# Sequence variants of a minibinder against a Tumebacillus EfeO-type cupredoxin-like domain-containing protein

Target sequence: MNYRRCRNWLLGATVVLFAAALTAPDYVRAETQTYTHTAHIAEKKAEPKQEFWIVTNEIKSAAKDGVPEMEVYRWDPGFLVVQRGKPVALHFYGVKGKSHPFEIQGLGIKGDVQKGKVTTVTFTPDQAGTFPVVCLTHPTINQNGPMIGYLRVED

Starting binder, 65 residues: MSKLTEEEEIILRSLSPYLGDIKIEDGYIVPVAVGKRYYEDPEIRKIIDDIFKKHGLEPNLEDVQ

The two are predicted to dock like this:
Amino acid sequence: MNYRRCRNWLLGATVVLFAAALTAPDYVRAETQTYTHTAHIAEKKAEPKQEFWIVTNEIKSAAKDGVPEMEVYRWDPGFLVVQRGKPVALHFYGVKGKSHPFEIQGLGIKGDVQKGKVTTVTFTPDQAGTFPVVCLTHPTINQNGPMIGYLRVED
Amino acid sequence: MSKLTEEEEIILRSLSPYLGDIKIEDGYIVPVAVGKRYYEDPEIRKIIDDIFKKHGLEPNLEDVQ
Repeated sequence: MNYRRCRNWLLGATVVLFAAALTAPDYVRAETQTYTHTAHIAEKKAEPKQEFWIVTNEIKSAAKDGVPEMEVYRWDPGFLVVQRGKPVALHFYGVKGKSHPFEIQGLGIKGDVQKGKVTTVTFTPDQAGTFPVVCLTHPTINQNGPMIGYLRVED
Repeated sequence: MSKLTEEEEIILRSLSPYLGDIKIEDGYIVPVAVGKRYYEDPEIRKIIDDIFKKHGLEPNLEDVQ
């Protein structure tokens, strides 16, 4: 029974670099064929990391023909696909806009991307689905949004 | 060539759509041809240029169209 997978998942918005992934893949073998006798203990291996790089970006259009200037912030890329049960690292770099406090709604993950800075969130998703990545300060067109991306978690 | 910091590597990877196929191997920039998108945004271009210059490199402009 593989209940240990449930205990290896971190829930919530935790910005944690996995210090020292379990890098010593050792499996102790038990035996035993002959009367020789070696215990086999499967050593837990670090799972592959799913890494993604995102910038804060924008779409701008100049005022023209009676249409006012528009500036809309976006996550770039705006759509990511990850596998459930495997560690994910999202690296955000702030290029456009002063700050972007955000949530990944449904996964309880939160962060804030400041201009000129890297913000990394790490987690292991335990629910399949499509989860919005929402900037809290740019929810509507009148507030330079909607600044929404999507994280797809697949089985 | 000099080795990128961890932060610089993250920045360049996040800006890879403006660099064409960015190639970073073991913390070093493999010579890279910039794409047309490098010219689309002067703010992004400056960020890229500053990192390249810090490491004694220039974007390869011969492949730009």

The starting site lies on the target's strands and adjoining loops. The binder's first helix covers target Trp53, His91, Tyr93 and Val118 and hydrogen-bonds to Asn57. Its third helix meets target Tyr93 and Val95, beside Lys96 and Lys115.

All structures and outcomes are computed rather than measured, with each substitution judged by its effect on a predicted interface. Every variant is made from, and compared with, the best binder so far, called the reference.

## The helical face

The first variant combines glutamate 7 to tryptophan, in the first helix, with isoleucine 47 to phenylalanine, in the third, and ranks far worse. In the reference, binder Glu7 rests on target Val118, and Ile47 on target Tyr93 and Val95. The variant cannot be placed reliably. Added bulk may be responsible, but this comparison cannot separate the substitutions.

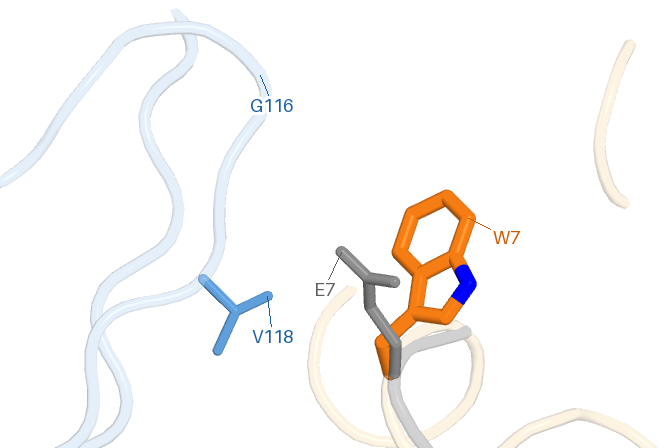
Glutamate 7 to tryptophan, overlaid on the reference pose near target Gly116 and Val118, with the old side chain gray, the new one orange and target residues blue. These views use one predicted model apiece and draw its polar contacts as dashes; the description keeps to bonds found in a majority of the models.

Changing isoleucine 47 to glutamate has a strongly negative predicted effect. No dependable binding mode emerges, plausibly because a carboxylate is costly to bury against target Tyr93 and Val95.

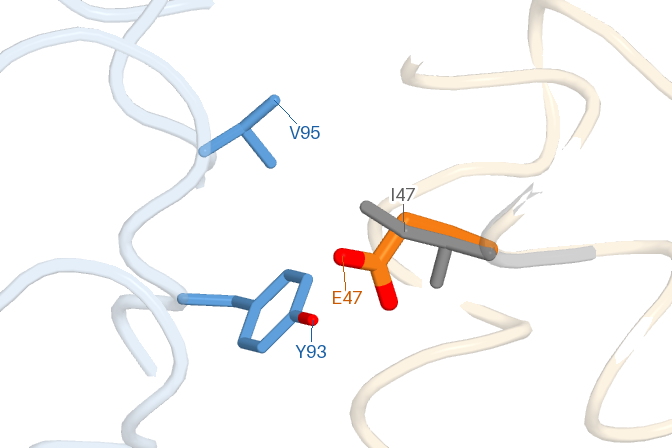
Isoleucine 47 to glutamate, overlaid on the reference pose, with target Tyr93 and Val95.

With glutamate 43 to tyrosine, one turn earlier in the third helix, the modelled interface deteriorates. Salt bridges to target Lys96 and Lys115 give way to packing against Val95 and Lys115, while binder Ile47 loses touch with Val95. The ring apparently cannot compensate for these losses.

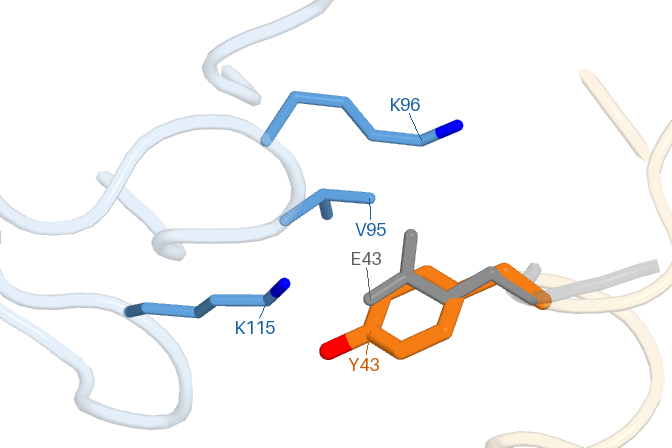
Glutamate 43 to tyrosine, with target Val95, Lys96 and Lys115.

Isoleucine 47 to glutamine is predicted to impair binding severely. The binder's placement is again uncertain. Since glutamine is neutral, the patch formed by target Tyr93 and Val95 seems to disfavor polar groups even without a charge.

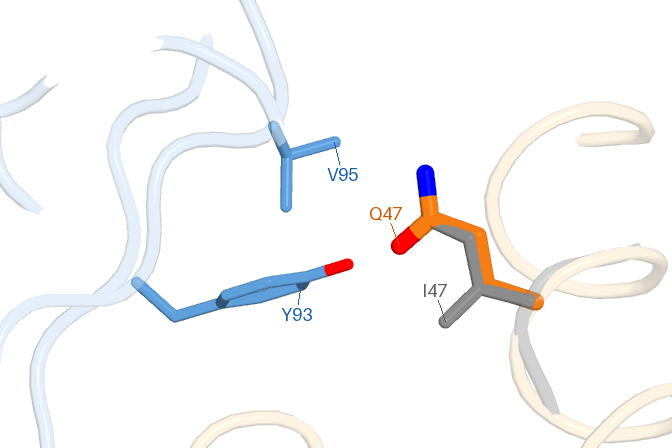
Isoleucine 47 to glutamine, overlaid on the reference pose, with target Tyr93 and Val95.

Serine 14 to alanine, in the first helix, ranks better and becomes the reference. Both side chains lie against target Trp53. Alanine favors helices and has no hydroxyl to desolvate beside the indole ring, and either property could account for the gain.

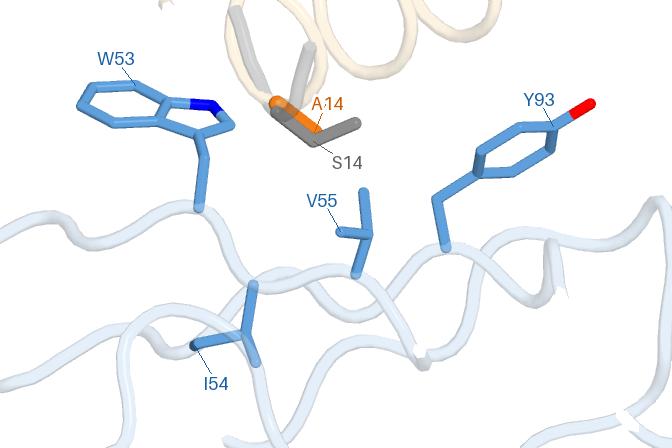
Serine 14 to alanine, with target Trp53, Ile54, Val55 and Tyr93.

## The C-terminal loop and the helical contacts

Asparagine 60 to glycine, in the binder's C-terminal loop, ranks lower. The binder shifts, but neither residue holds a consistent contact with the target, so the contacts leave this result unexplained.

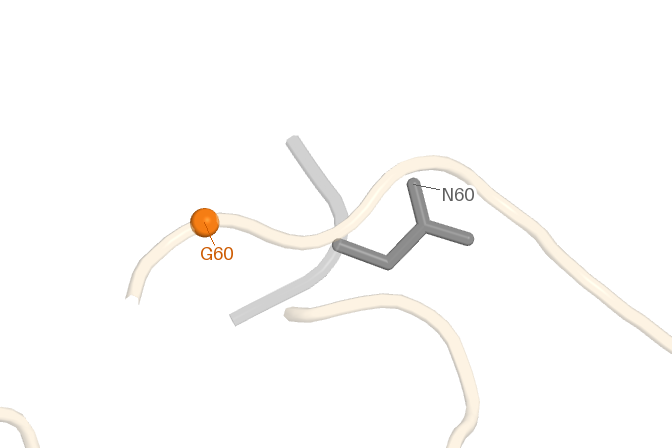
Asparagine 60 to glycine, with the earlier binder overlaid on the new pose and no target residue near enough to draw.

Isoleucine 47 to phenylalanine, now on its own, ranks far lower. The ring retains target Tyr93 and Val95 and also reaches Gly116, while the binder moves and its Leu15 meets Tyr93. These extra contacts may reflect displacement by an oversized side chain more than a closer fit.

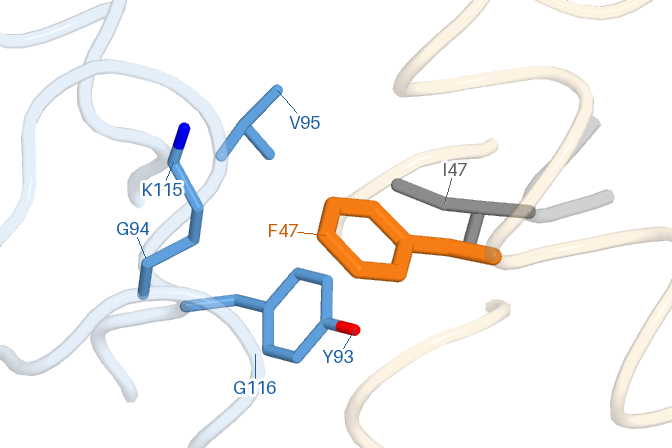
Isoleucine 47 to phenylalanine, with target Tyr93, Gly94, Val95, Lys115 and Gly116.

For isoleucine 11 to leucine, in the first helix, the predicted effect is strongly negative. Isoleucine spans target Tyr93 and Val118, whereas the variant has no reliable placement. The two side chains are isomers, which suggests a problem with leucine's shape.

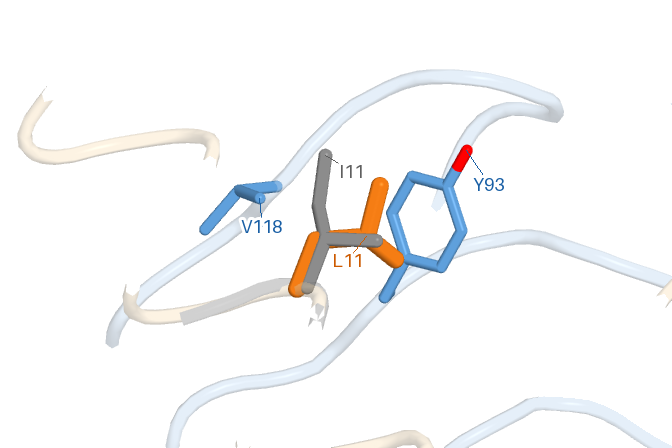
Isoleucine 11 to leucine, overlaid on the reference pose, with target Tyr93 and Val118.

On changing isoleucine 47 to alanine, the modelled interface deteriorates sharply. Alanine keeps target Tyr93 but loses Val95, and binder Leu15 comes against Tyr93. With small, large and polar replacements all disfavored, position 47 appears to need a medium-sized hydrophobic group.

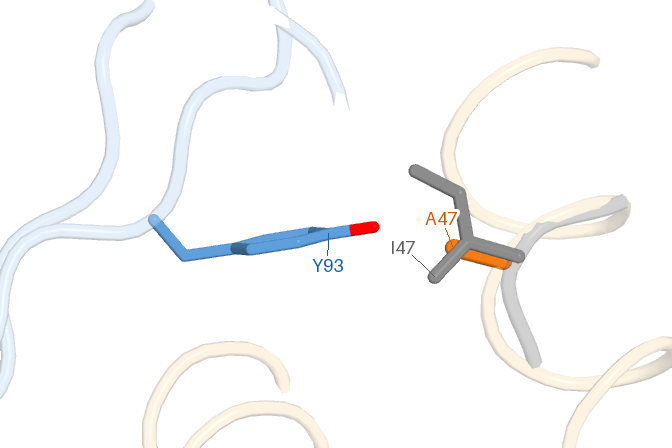
Isoleucine 47 to alanine beside target Tyr93, with the earlier binder overlaid on the new pose.

Pairing glutamate 7 to glutamine with isoleucine 11 to leucine gives a variant that ranks far worse. Both original residues touch target Val118, and the new complex is too uncertain to interpret. Leucine already produces a large drop alone, so the effect of glutamine remains unknown.

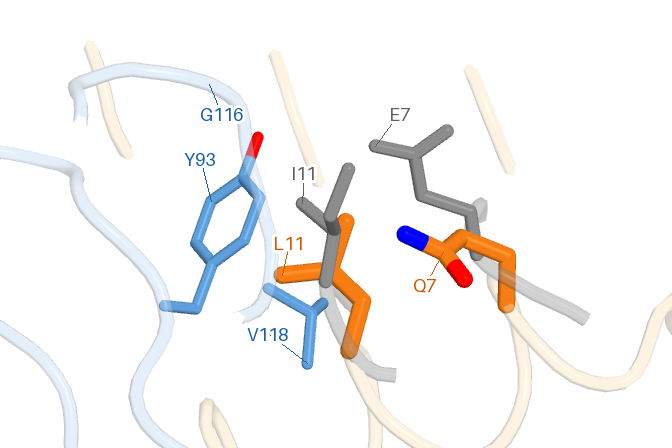
Isoleucine 11 to leucine and glutamate 7 to glutamine, with target Tyr93, Gly116 and Val118.

Isoleucine 10 to leucine, also in the first helix, is predicted to impair binding greatly. Either residue contacts target His91 and Val118, but the binder shifts, its Glu7 leaving Val118 and its Leu15 reaching target Tyr93. Moving the side chain's branch point may alter how the whole helix sits.

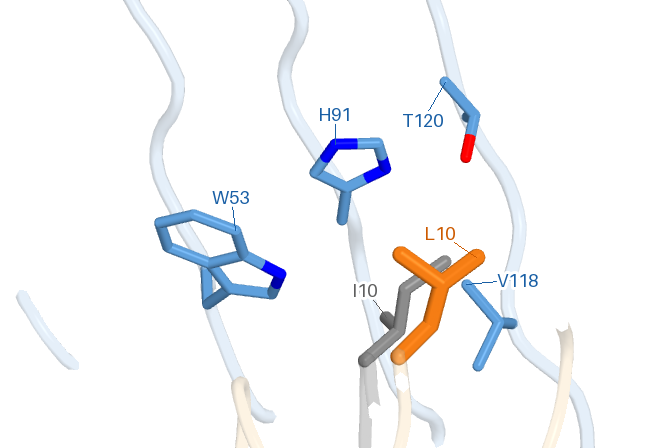
Isoleucine 10 to leucine, with target Trp53, His91, Val118 and Thr120.

Together, glutamate 7 to methionine and isoleucine 44 to valine rank far lower. Methionine stays against target Val118, but the shorter valine, in the third helix, only grazes target Val95, where isoleucine made full contact. As the binder moves, its Ile11 loses Val118, its Leu15 meets target Tyr93, and its Arg37 forms a salt bridge with target Asp76. Looser hydrophobic packing is a plausible cause, although neither substitution is isolated.

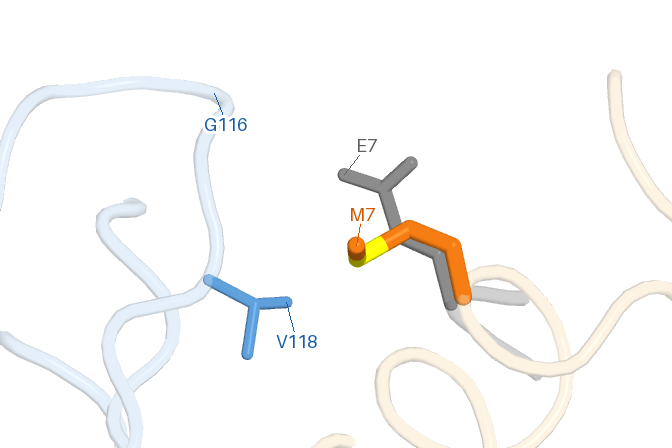
Glutamate 7 to methionine, with target Gly116 and Val118.

Isoleucine 11 to arginine leaves the ranking essentially unchanged and is not retained. Arginine preserves contact with target Tyr93 and Val118 and adds a hydrogen bond to Tyr93, which binder Ala14 and Leu15 now also touch. Its flexible chain may adapt to this surface in a way that leucine cannot.

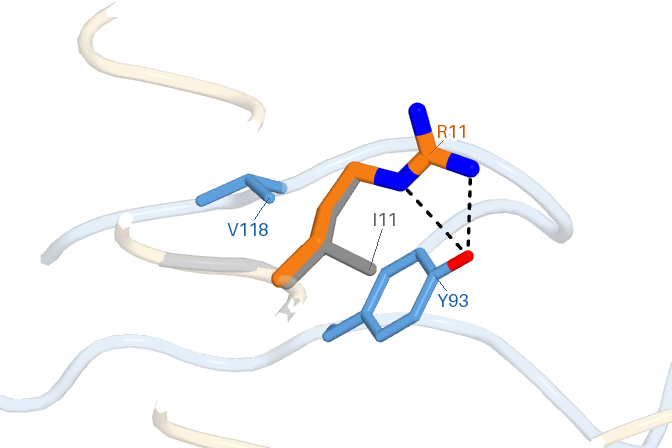
Isoleucine 11 to arginine beside target Tyr93 and Val118, with the earlier binder overlaid on the new pose.

## The binder's strands and the rim of the helical face

With proline 31 to aspartate, in the binder's second strand, the modelled interface improves, and this variant becomes the reference. Proline has no persistent target contact, whereas aspartate forms a salt bridge with target Arg7 in a different binding arrangement. Charge pairing with the target's basic N-terminal segment probably contributes, and removing proline may also suit the strand.

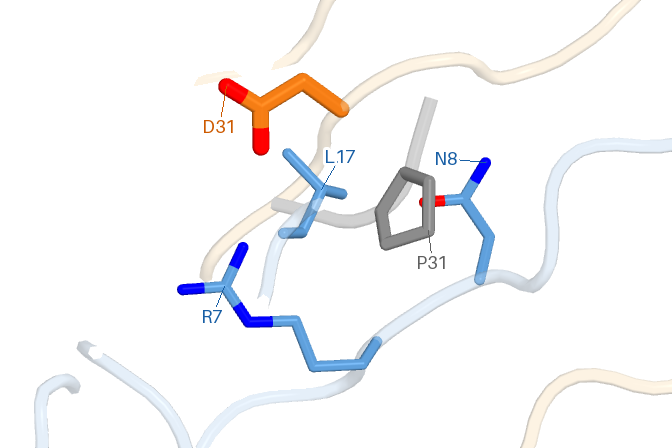
Proline 31 to aspartate beside target Arg7, Asn8 and Leu17, with the earlier binder overlaid on the new pose.

For isoleucine 22 to leucine combined with asparagine 60 to glycine, the predicted effect is positive, and both are carried forward. Position 22, in the first strand, has no lasting target contact before or after. The binder shifts, and its Gly60 brushes target Arg4 and Arg5, where asparagine brushed only Arg4. Such faint contacts explain little. Glycine alone ranked lower in an earlier reference, but the arrangement has since changed, so neither substitution can take the credit.

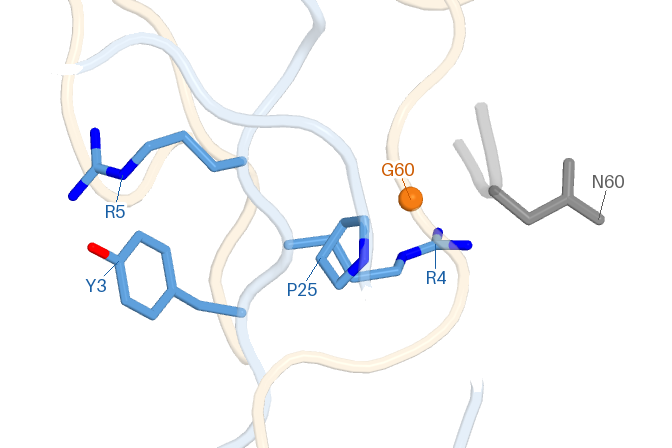
Asparagine 60 to glycine, with target Tyr3, Arg4, Arg5 and Pro25.

Glutamate 7 to aspartate ranks about level with the reference, which is kept. Contact with target Val118 survives a shift of the binder, suggesting that either acidic side chain can serve here.

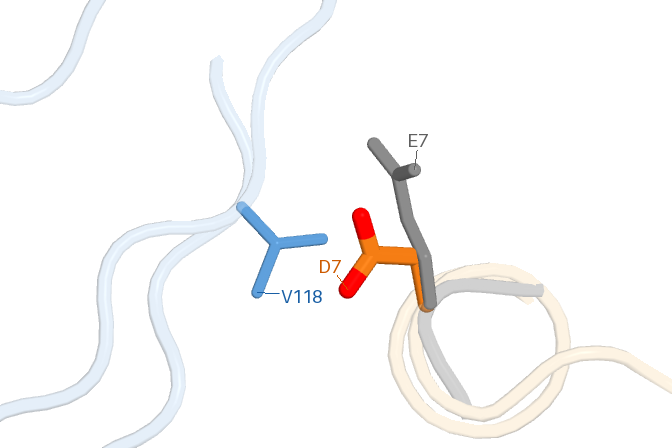
Glutamate 7 to aspartate beside target Val118, with the earlier binder overlaid on the new pose.

Changing glutamate 25 to lysine, in the first strand, has a roughly neutral predicted effect and is not adopted. The binder moves, but neither residue engages the target consistently, which may be why charge reversal is tolerated.

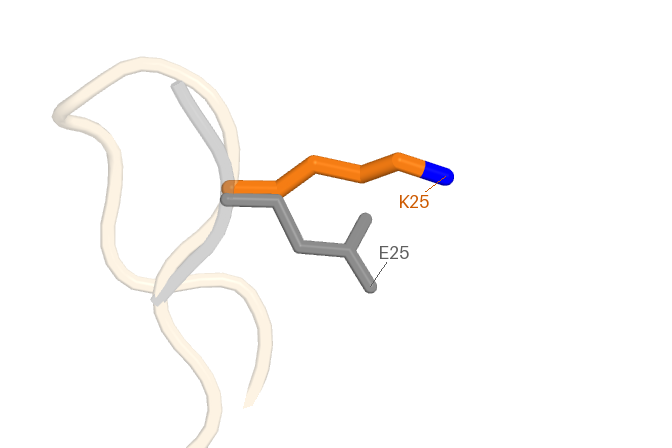
Glutamate 25 to lysine, with the earlier binder overlaid on the new pose and no target residue near enough to draw.

Leucine 15 to tryptophan, in the first helix, ranks far worse. Leucine only skims target Val55, Tyr93 and Val95, and the variant yields no trustworthy complex. Light contact apparently does not mean there is room for an indole ring.

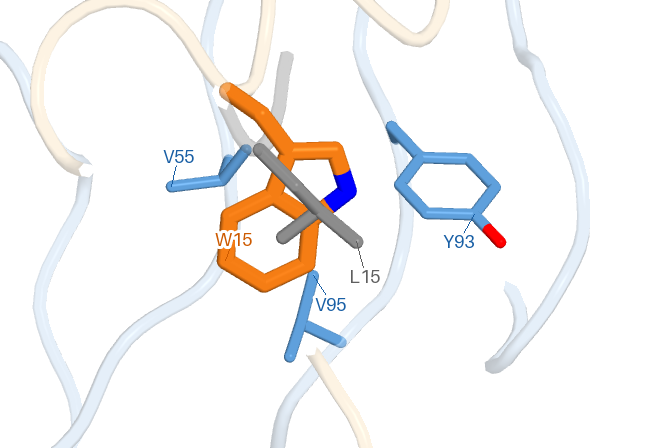
Leucine 15 to tryptophan, with target Val55, Tyr93 and Val95.

## The whole interface

The best design overall: MSKLTEEEEIILRALSPYLGDLKIEDGYIVDVAVGKRYYEDPEIRKIIDDIFKKHGLEPGLEDVQ

It carries serine 14 to alanine, isoleucine 22 to leucine, proline 31 to aspartate and asparagine 60 to glycine. It ranks far better than the starting binder, and its interface is predicted with confidence.

The original helical contacts persist, and the binder also holds the target's N-terminal segment. Binder Asp31, earlier paired with target Arg7, now joins Asp21 in salt bridges to target Arg5. Binder Val32 and Val34 form backbone hydrogen bonds with target Cys6 and Arg4, respectively, and the backbone of binder Leu61 also bonds to Arg4. Binder Ala33, Phe52 and Asp63 rest against target Tyr3, Cys6 and Asn2, in that order.

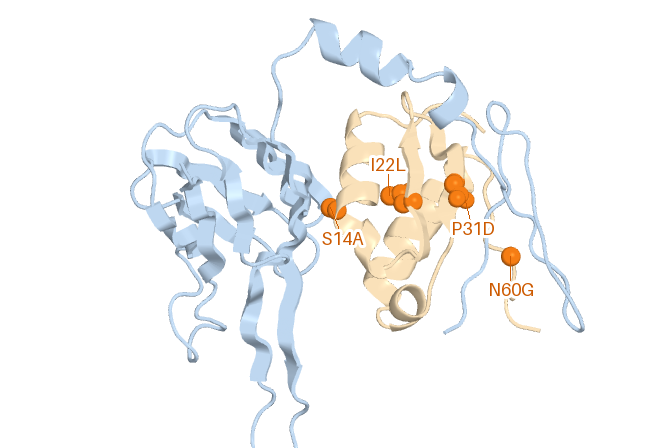
The final complex, with the target pale blue, the binder pale orange and side chains that differ from the start as orange spheres.

The predictions favor a closely fitted hydrophobic face over target Trp53, His91, Tyr93, Val95 and Val118. On the binder, this means isoleucine at 10 and 47, alanine at 14, and isoleucine or arginine at 11. Isoleucine may also be preferred at 44, although it is changed only in a pair. Acidic residues suit the surroundings: glutamate at 43 for the target's lysines, aspartate at 31 for its N-terminal arginines, and either acid at 7. The predictions disfavor polar, tiny or aromatic side chains at 47, leucine at 10 or 11, tyrosine at 43 and tryptophan at 15.